Mutations in a nanobody against a bacterial alpha-D-phosphohexomutase domain protein

The target was a bacterial alpha-D-phosphohexomutase C-terminal domain-containing protein.

Target sequence: MLNYSLFPSSGEINSKLDHPKAAIDRVFLAYEAAAENIDYTDGISMEFADWRFNLRSSNTEPVVRLNVESRGDEALMQEKITAILALLRG

Starting nanobody, numbered sequentially rather than by an antibody scheme: QVQLVESGGGMVQPGGSLRLSCAASGFTFGNHAMSWVRRAPGKGPEWVSTISPFSGITYYADSVKGRFTISRDNAKNTLYLQMNSLKPEDTALYYCARLQGTSGGGFRPVHWGQGTQVTVSS

The two are predicted to dock like this:
């Protein structure tokens, strides 16, 4: 699904997981050192030079929600979606 | 300014117990992995225990498993180490550390306290 925009965005990608907080730990710890900025206002948002992501858990379901956005680079966005989903699944 | 202040050390006989505390300030304590690291006289740093930021999963060095318990109280910005069945080889300066996760899957300490001394002797 190619989208030619200045800021390609995944929208919300939902993952049903047995242990949502442990999955969030794995993603957080994998990217913490590389992040240029980390914001905790709505789950965890991390910003990098050319891309960013947001992770949050549901209060009512064992679901983690991921959003990934890039600066004009659809391939980068898809690469990071794949990598983060692999970390979420463990 | 990030500050980590350890307390609760002291002298104790073998088999005794101590509870260490680490008061944290200058950062959002609950968002970070935390650990205890110790340095015995004449030795380099030895990792003791880690607690993860969000799940609260705990990890222990083999030398302390079953005897030490790491815990945190995020409302009080405090990290704890309950130490039971203490041995002379547990004698060390104990540091509280704020950790940063690395891309290689490990942890790197980025801030340390000044430490609290634990001495286990007859």
């Amino acid at each position: 699904m190619l989208n030619y925009s200045l800021f390609p965005s995944s929208g919300e990608i939902n993952s049903k997981l047995d242990h949502p907080k442990a999955a969030i730990d794995r993603v957080f710890l994998a990217y913490e050192a590389a992040a240029e900025n980390i914001d905790y206002t709505d789950g965890i948002s991390m910003e990098f030079a050319d891309w960013r992501f947001n992770l949050r858990s549901s209060n009512t379901e064992p679901v983690v929600r991921l959003n990934v956005e890039s600066r004009g680079d659809e391939a980068l966005m898809q690469e990071k979606i794949t990598a983060i989903l692999a970390l979420l699944r463990g | 300014q990030v500050q980590l202040v350890e307390s609760g050390g002291g002298m104790v006989q073998p088999g005794g117990s101590l509870r260490l505390s680490c008061a944290a300030s200058g950062f959002t304590f609950g968002n970070h992995a935390m650990s205890w690291v110790r340095r015995a006289p004449g030795k380099g740093p030895e990792w003791v225990s880690t607690i993860s930021p969000f799940s609260g999963i705990t990890y222990y060095a083999d030398s302390v498993k079953g005897r030490f318990t790491i815990s945190r109280d995020n409302a009080k910005n405090t990290l704890y180490l309950q130490m039971n069945s203490l041995k002379p080889e547990d004698t060390a300066l104990y540091y509280c550390a704020r950790l940063q996760g690395t891309s290689g899957g490990g942890f790197r300490p980025v801030h340390w306290g000044q430490g609290t001394q634990v001495t286990v002797s007859s």

None of these binders was made or assayed; all structures and binding effects were predicted.

The first mutant combined A33S in the binder's CDR1 loop with F107Y in CDR3. Relative to the starting design, its predicted affinity was lowered. Binder A33 had grazed target L29 and F107 had packed against it, whereas the mutant could not be placed reliably. Both mutations added a hydroxyl, perhaps unwelcome beside a leucine. The starting design remained the parent sequence, the best so far and the basis for the next mutant.

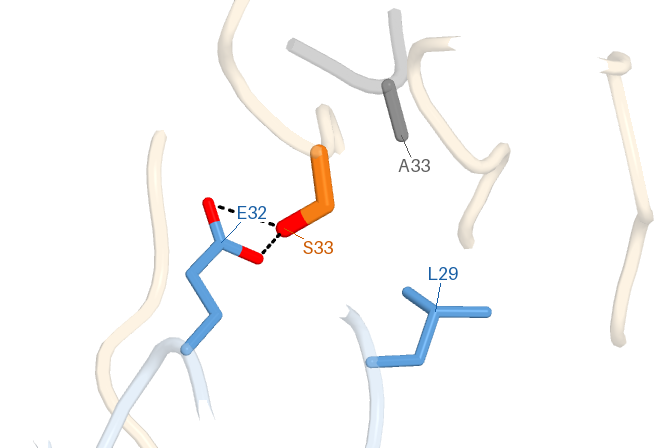
Binder A33S beside target L29 and E32, with the old side chain gray, the new one orange and target residues blue. Only one of the repeated predictions is pictured each time, with dashes for its possible hydrogen bonds; the text counts only contacts that most of the models share.

Following P53Y in CDR2 and S103V in CDR3, the binder was expected to bind far less tightly. Its P53 had nestled against target D25, F28 and L29, while S103 had only brushed target A30. No dependable complex emerged. Tyrosine may have been too large to lie against that helix, although the valine could also have contributed.

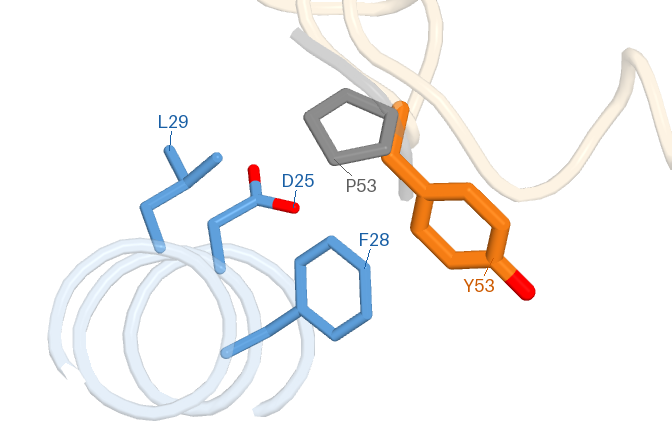
Binder P53Y, overlaid on the parent's pose, with target D25, F28 and L29.

The modelled interaction between the target and the N31R, F54E mutant suffered badly. Binder N31 had rested on target Y40, and F54 on target D25, F28 and I44. The new arrangement was uncertain, but exchanging an aromatic ring for a carboxylate plausibly sacrificed nonpolar packing and brought like charges together at target D25.

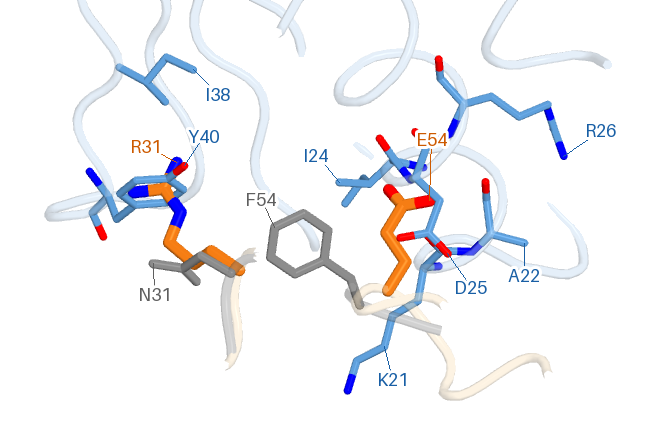
Binder F54E and N31R, overlaid on the parent's pose, with target residues including I24, D25 and Y40.

Mutant S55G behaved in the prediction as a severely compromised binder. In CDR2, S55 had packed against target K21 and A22 and hydrogen-bonded to target D25 through both backbone and side chain. With glycine, no convincing binding mode was found. Losing the hydroxyl and loosening the loop were both likely costs.

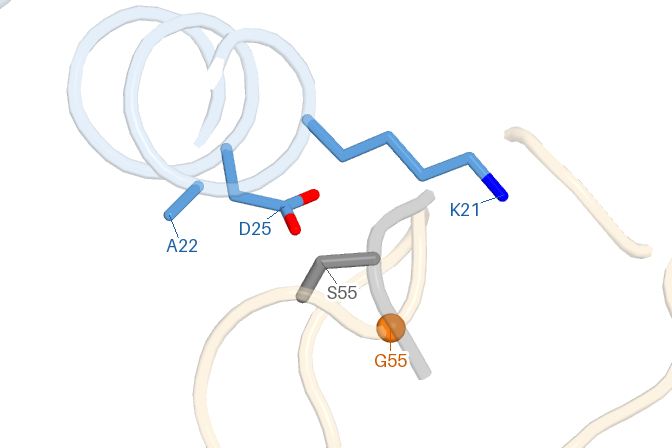
Binder S55G with target K21, A22 and D25.

Owing to N31L and F107T, the computed complex weakened greatly. Binder N31 had contacted target Y40, and F107 target L29, but the mutant's contacts could not be assigned. The small, polar threonine may have covered L29 poorly, or the asparagine's amide may have been missed.

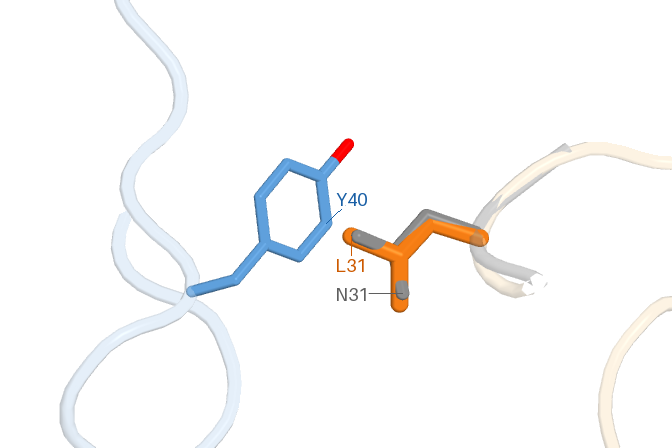
Binder N31L, overlaid on the parent's pose, with target Y40.

The predicted outcome of L99I and F107L, both in CDR3, was a large improvement in binding. Binder I99 skimmed target E32 as its predecessor had, and L107 took over the packing against target L29. Elsewhere, binder F54 gained contact with target I24. A smaller but still hydrophobic residue at 107 may have let the loops settle better, though neither mutation was tried alone. This mutant became the parent sequence.

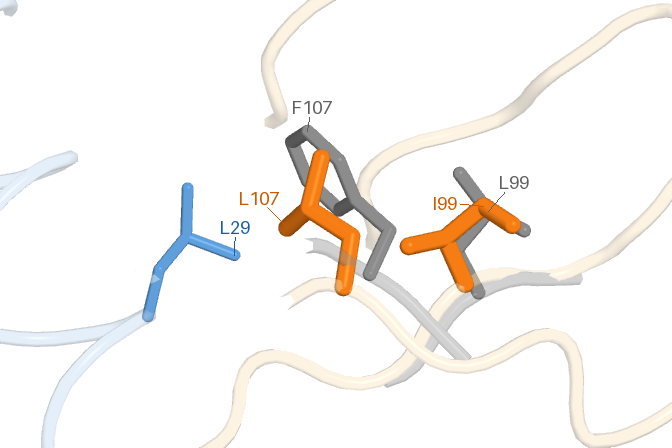
Binder F107L and L99I with target L29.

Next came F54R with G101S. Relative to the new parent sequence, predicted affinity fell sharply. Binder F54 had lain against target I24, D25, F28 and I44, and the G101 backbone had hydrogen-bonded to target E32 and A33. The mutant was posed differently, with the R54 backbone bonding to target E79 and S101 to target E74. These bonds apparently did not make up for the original ones.

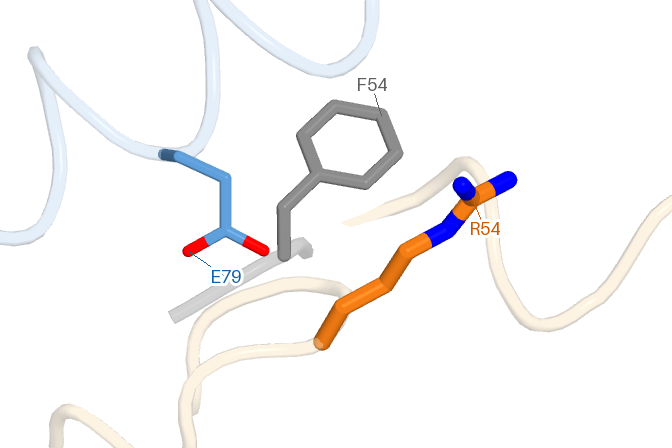
Binder F54R with target E79, the parent binder overlaid on the mutant's pose.

With N31L and P53K, the binder was predicted to hold the target much less tightly. Binder N31 had met target Y40, and P53 had fitted against target D25, F28 and L29; their replacements could not be located with confidence. Lysine might in principle pair with D25, but its long, charged chain was probably a poor substitute for a compact ring beside F28 and L29.

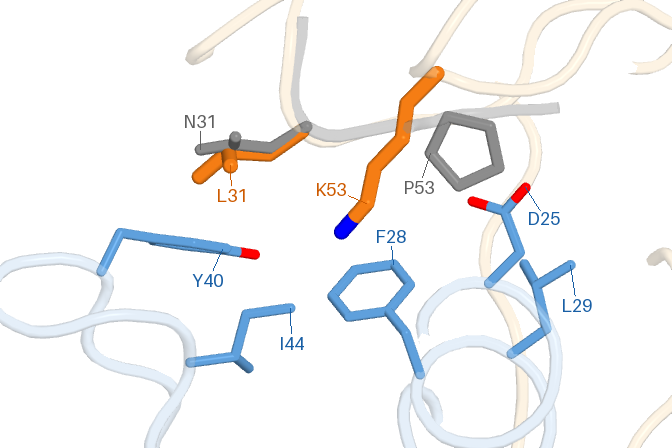
Binder P53K and N31L, overlaid on the parent's pose, with target D25, F28, L29, Y40 and I44.

The target's computed interaction with the H32K, S103L mutant suffered heavily. Binder H32, in CDR1, had hydrogen-bonded to target E32, whereas K32 only grazed target E32 and Y40. Binder position 103 went from slight contact with target A30 to a backbone hydrogen bond with it and packing on target Y31. The lost histidine bond may have outweighed those gains, since added contacts need not mean a better interface.

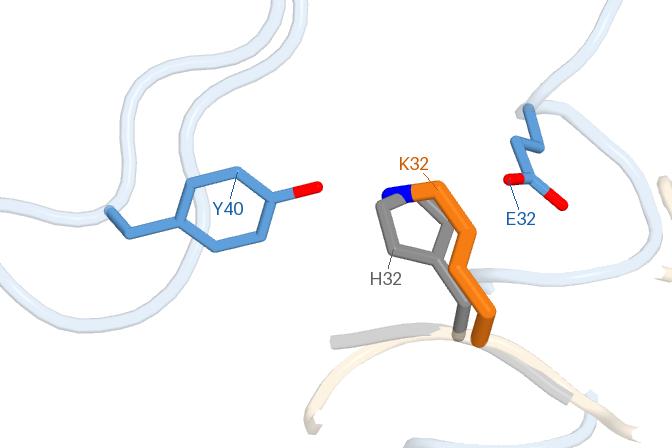
Binder H32K with target E32 and Y40.

The mutant carrying F54W and G101Y was modelled as a much poorer binder. Its parent had used F54 to cover target I24, F28 and I44, and the G101 backbone to bond with target E32 and A33. No trustworthy placement remained. Both mutations added bulk where the chains came close, so crowding at either site was a reasonable explanation.

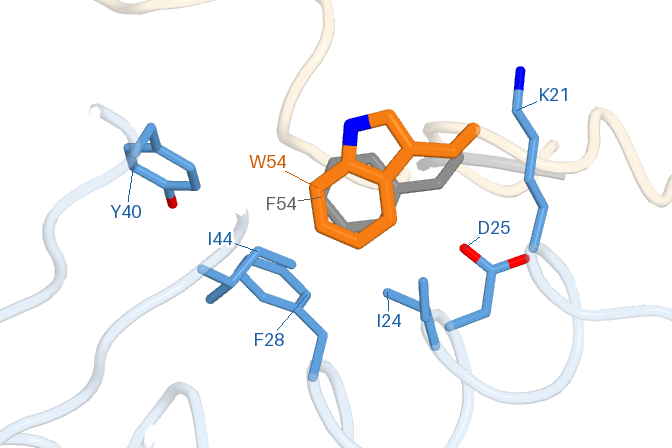
Binder F54W, overlaid on the parent's pose, with target residues including I24, F28, Y40 and I44.

As a result of P53A and Q100R, the predicted complex became far weaker. Binder P53 had packed on target D25, F28 and L29, and Q100 on target E32 and A33. The mutant's geometry was unresolved. Alanine offered less surface and rigidity than proline, and any attraction between arginine and target E32 was evidently not enough to rescue the pair.

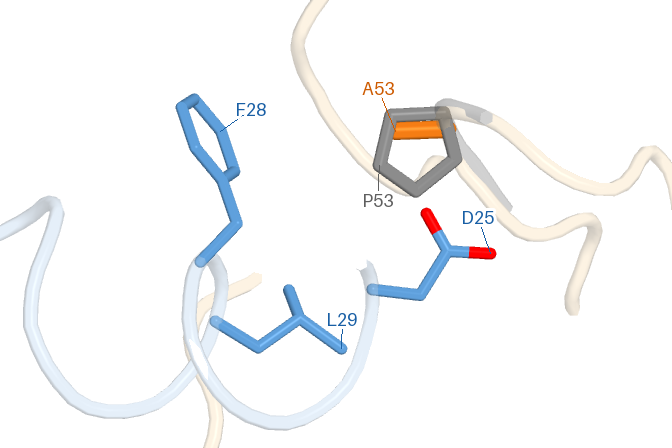
Binder P53A with target D25, F28 and L29.

The outcome of N31D alone was a large loss in predicted binding. Binder N31 had leaned on target Y40, and the mutant found no well-defined position. Because aspartate is nearly the same shape as asparagine, the likely problem was its chemistry: a negative charge had replaced a neutral amide beside an aromatic ring.

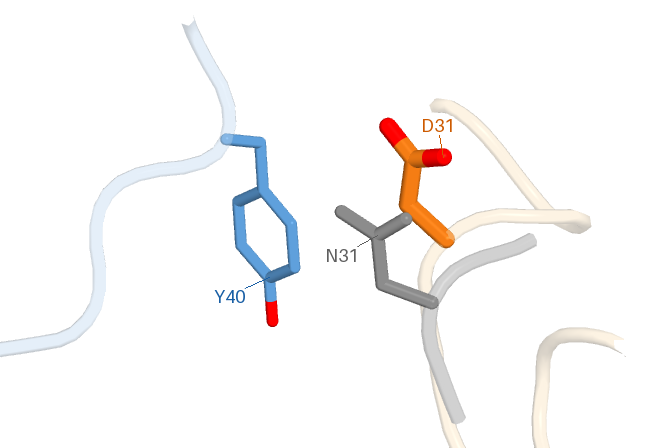
Binder N31D with target Y40.

Another mutant paired F54L with S55P. Its computed affinity was far below that of the parent sequence. Both original binder residues had made backbone hydrogen bonds to target D25, with F54 also reaching target I24, F28 and I44. The new contacts were uncertain, but proline lacks both serine's hydroxyl and its backbone NH, and leucine may have covered the nonpolar patch less fully.

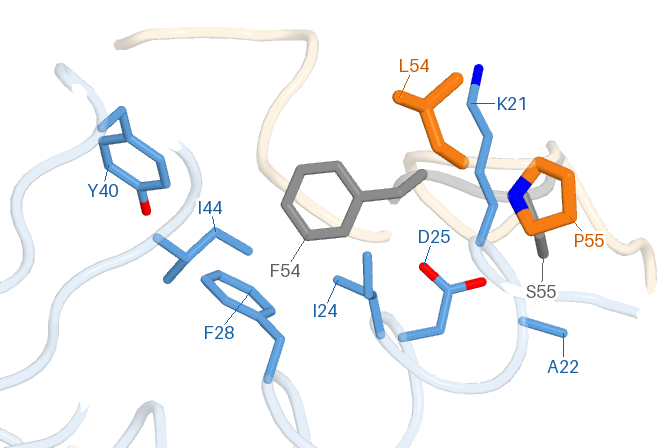
Binder F54L and S55P, overlaid on the parent's pose, with target residues including K21, A22, D25, F28 and I44.

Following S103P, the binder was expected to bind much more weakly. Its S103 had lightly touched target A30, and P103 lightly touched target A30 and A33. The contacts did not explain the loss, and the parent sequence was retained.

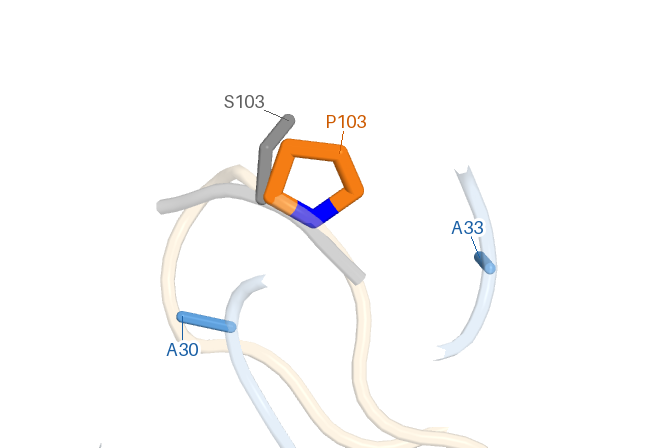
Binder S103P with target A30 and A33.

The predicted interaction between the target and the F29V, S103P mutant benefited. Binder position 29, in CDR1, made no steady target contact before or after, and P103 merely brushed target A30, as serine had. Binder F54 gained packing on target Y40, while binder T102 lost a backbone hydrogen bond with target L29. Since S103P alone had fared badly, F29V made the difference in this background, perhaps by shifting how the loops sat. Both mutations entered the parent sequence.

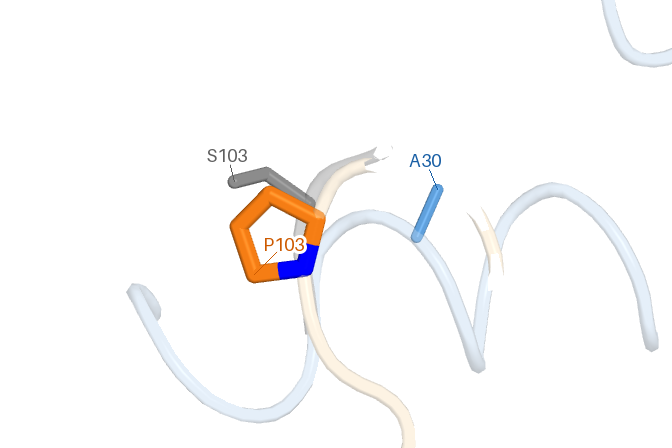
Binder S103P with target A30.

Mutant I99E behaved in the prediction about as well as the parent sequence. Either side chain only skimmed target E32, which probably explained why even a like charge was tolerated. With no gain, the binder kept I99.

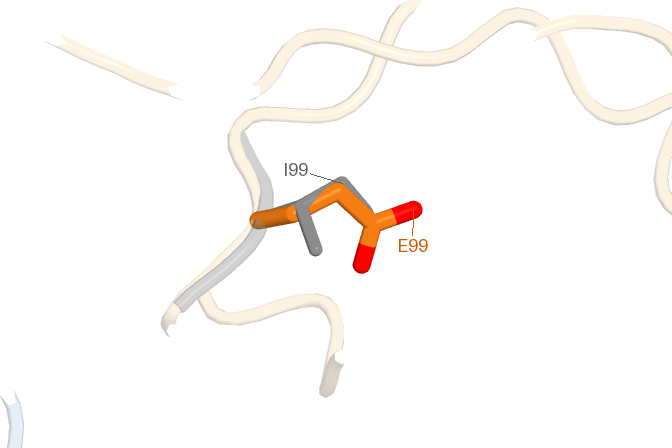
Binder I99E, with no target residue near enough to be drawn.

Owing to S52L in CDR2, the modelled complex strengthened. Binder S52 had hydrogen-bonded to target D25, and L52 packed against that residue instead, while the backbone bond between binder T102 and target L29 returned. The serine's bond may have been dispensable because binder F54 and S55 still gave D25 polar partners. This mutation was kept.

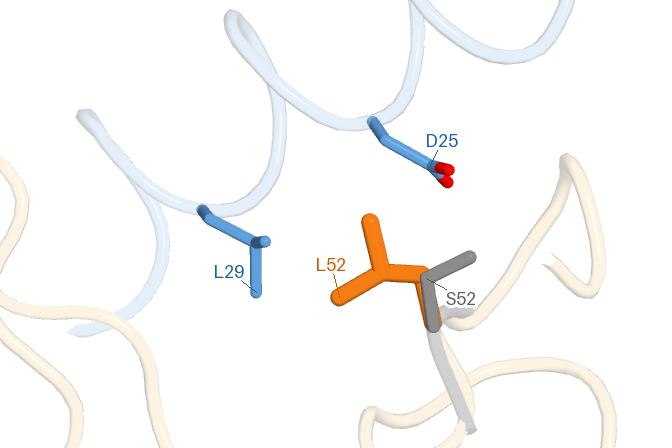
Binder S52L with target D25 and L29.

The best design overall carried F29V, S52L, L99I, S103P and F107L. Its interface was confidently modelled, and it was predicted to bind far better than the starting nanobody.

Final sequence: QVQLVESGGGMVQPGGSLRLSCAASGFTVGNHAMSWVRRAPGKGPEWVSTILPFSGITYYADSVKGRFTISRDNAKNTLYLQMNSLKPEDTALYYCARIQGTPGGGLRPVHWGQGTQVTVSS

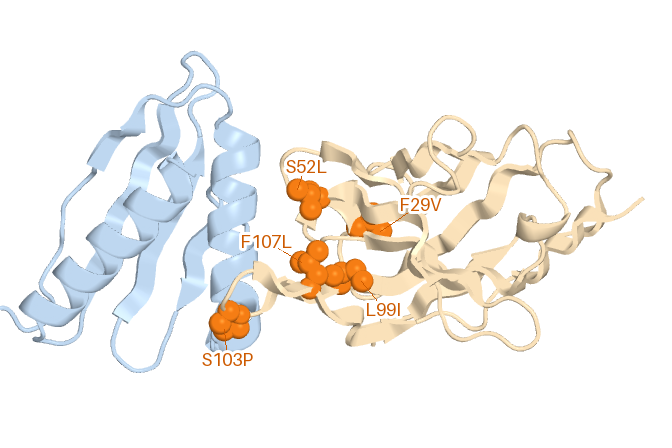
The final complex, with the target pale blue, the binder pale orange and side chains that differ from the start as orange spheres.

The predictions favored a binder whose CDR2 gripped the target helix around D25, F28 and L29. That meant leucine at binder position 52, a compact proline at 53, a phenylalanine at 54 reaching target I24, F28, Y40 and I44, and a serine at 55 hydrogen-bonding to target D25. In CDR1, they favored neutral N31 against target Y40 and H32 bonded to target E32. In CDR3, Q100 and the G101 backbone engaged target E32 and A33, while the T102 backbone and hydrophobic L107 met target L29. Binder position 99 was tolerant.

The clearest things to avoid in the binder were glycine at 55, aspartate at 31, and proline at 103 without valine at 29. Less certainly, because the evidence came from paired mutations, the predictions also disfavored replacing P53, charge or a change of size at 54, lysine at 32, side chains at 101, and hydroxyl-bearing residues at 107.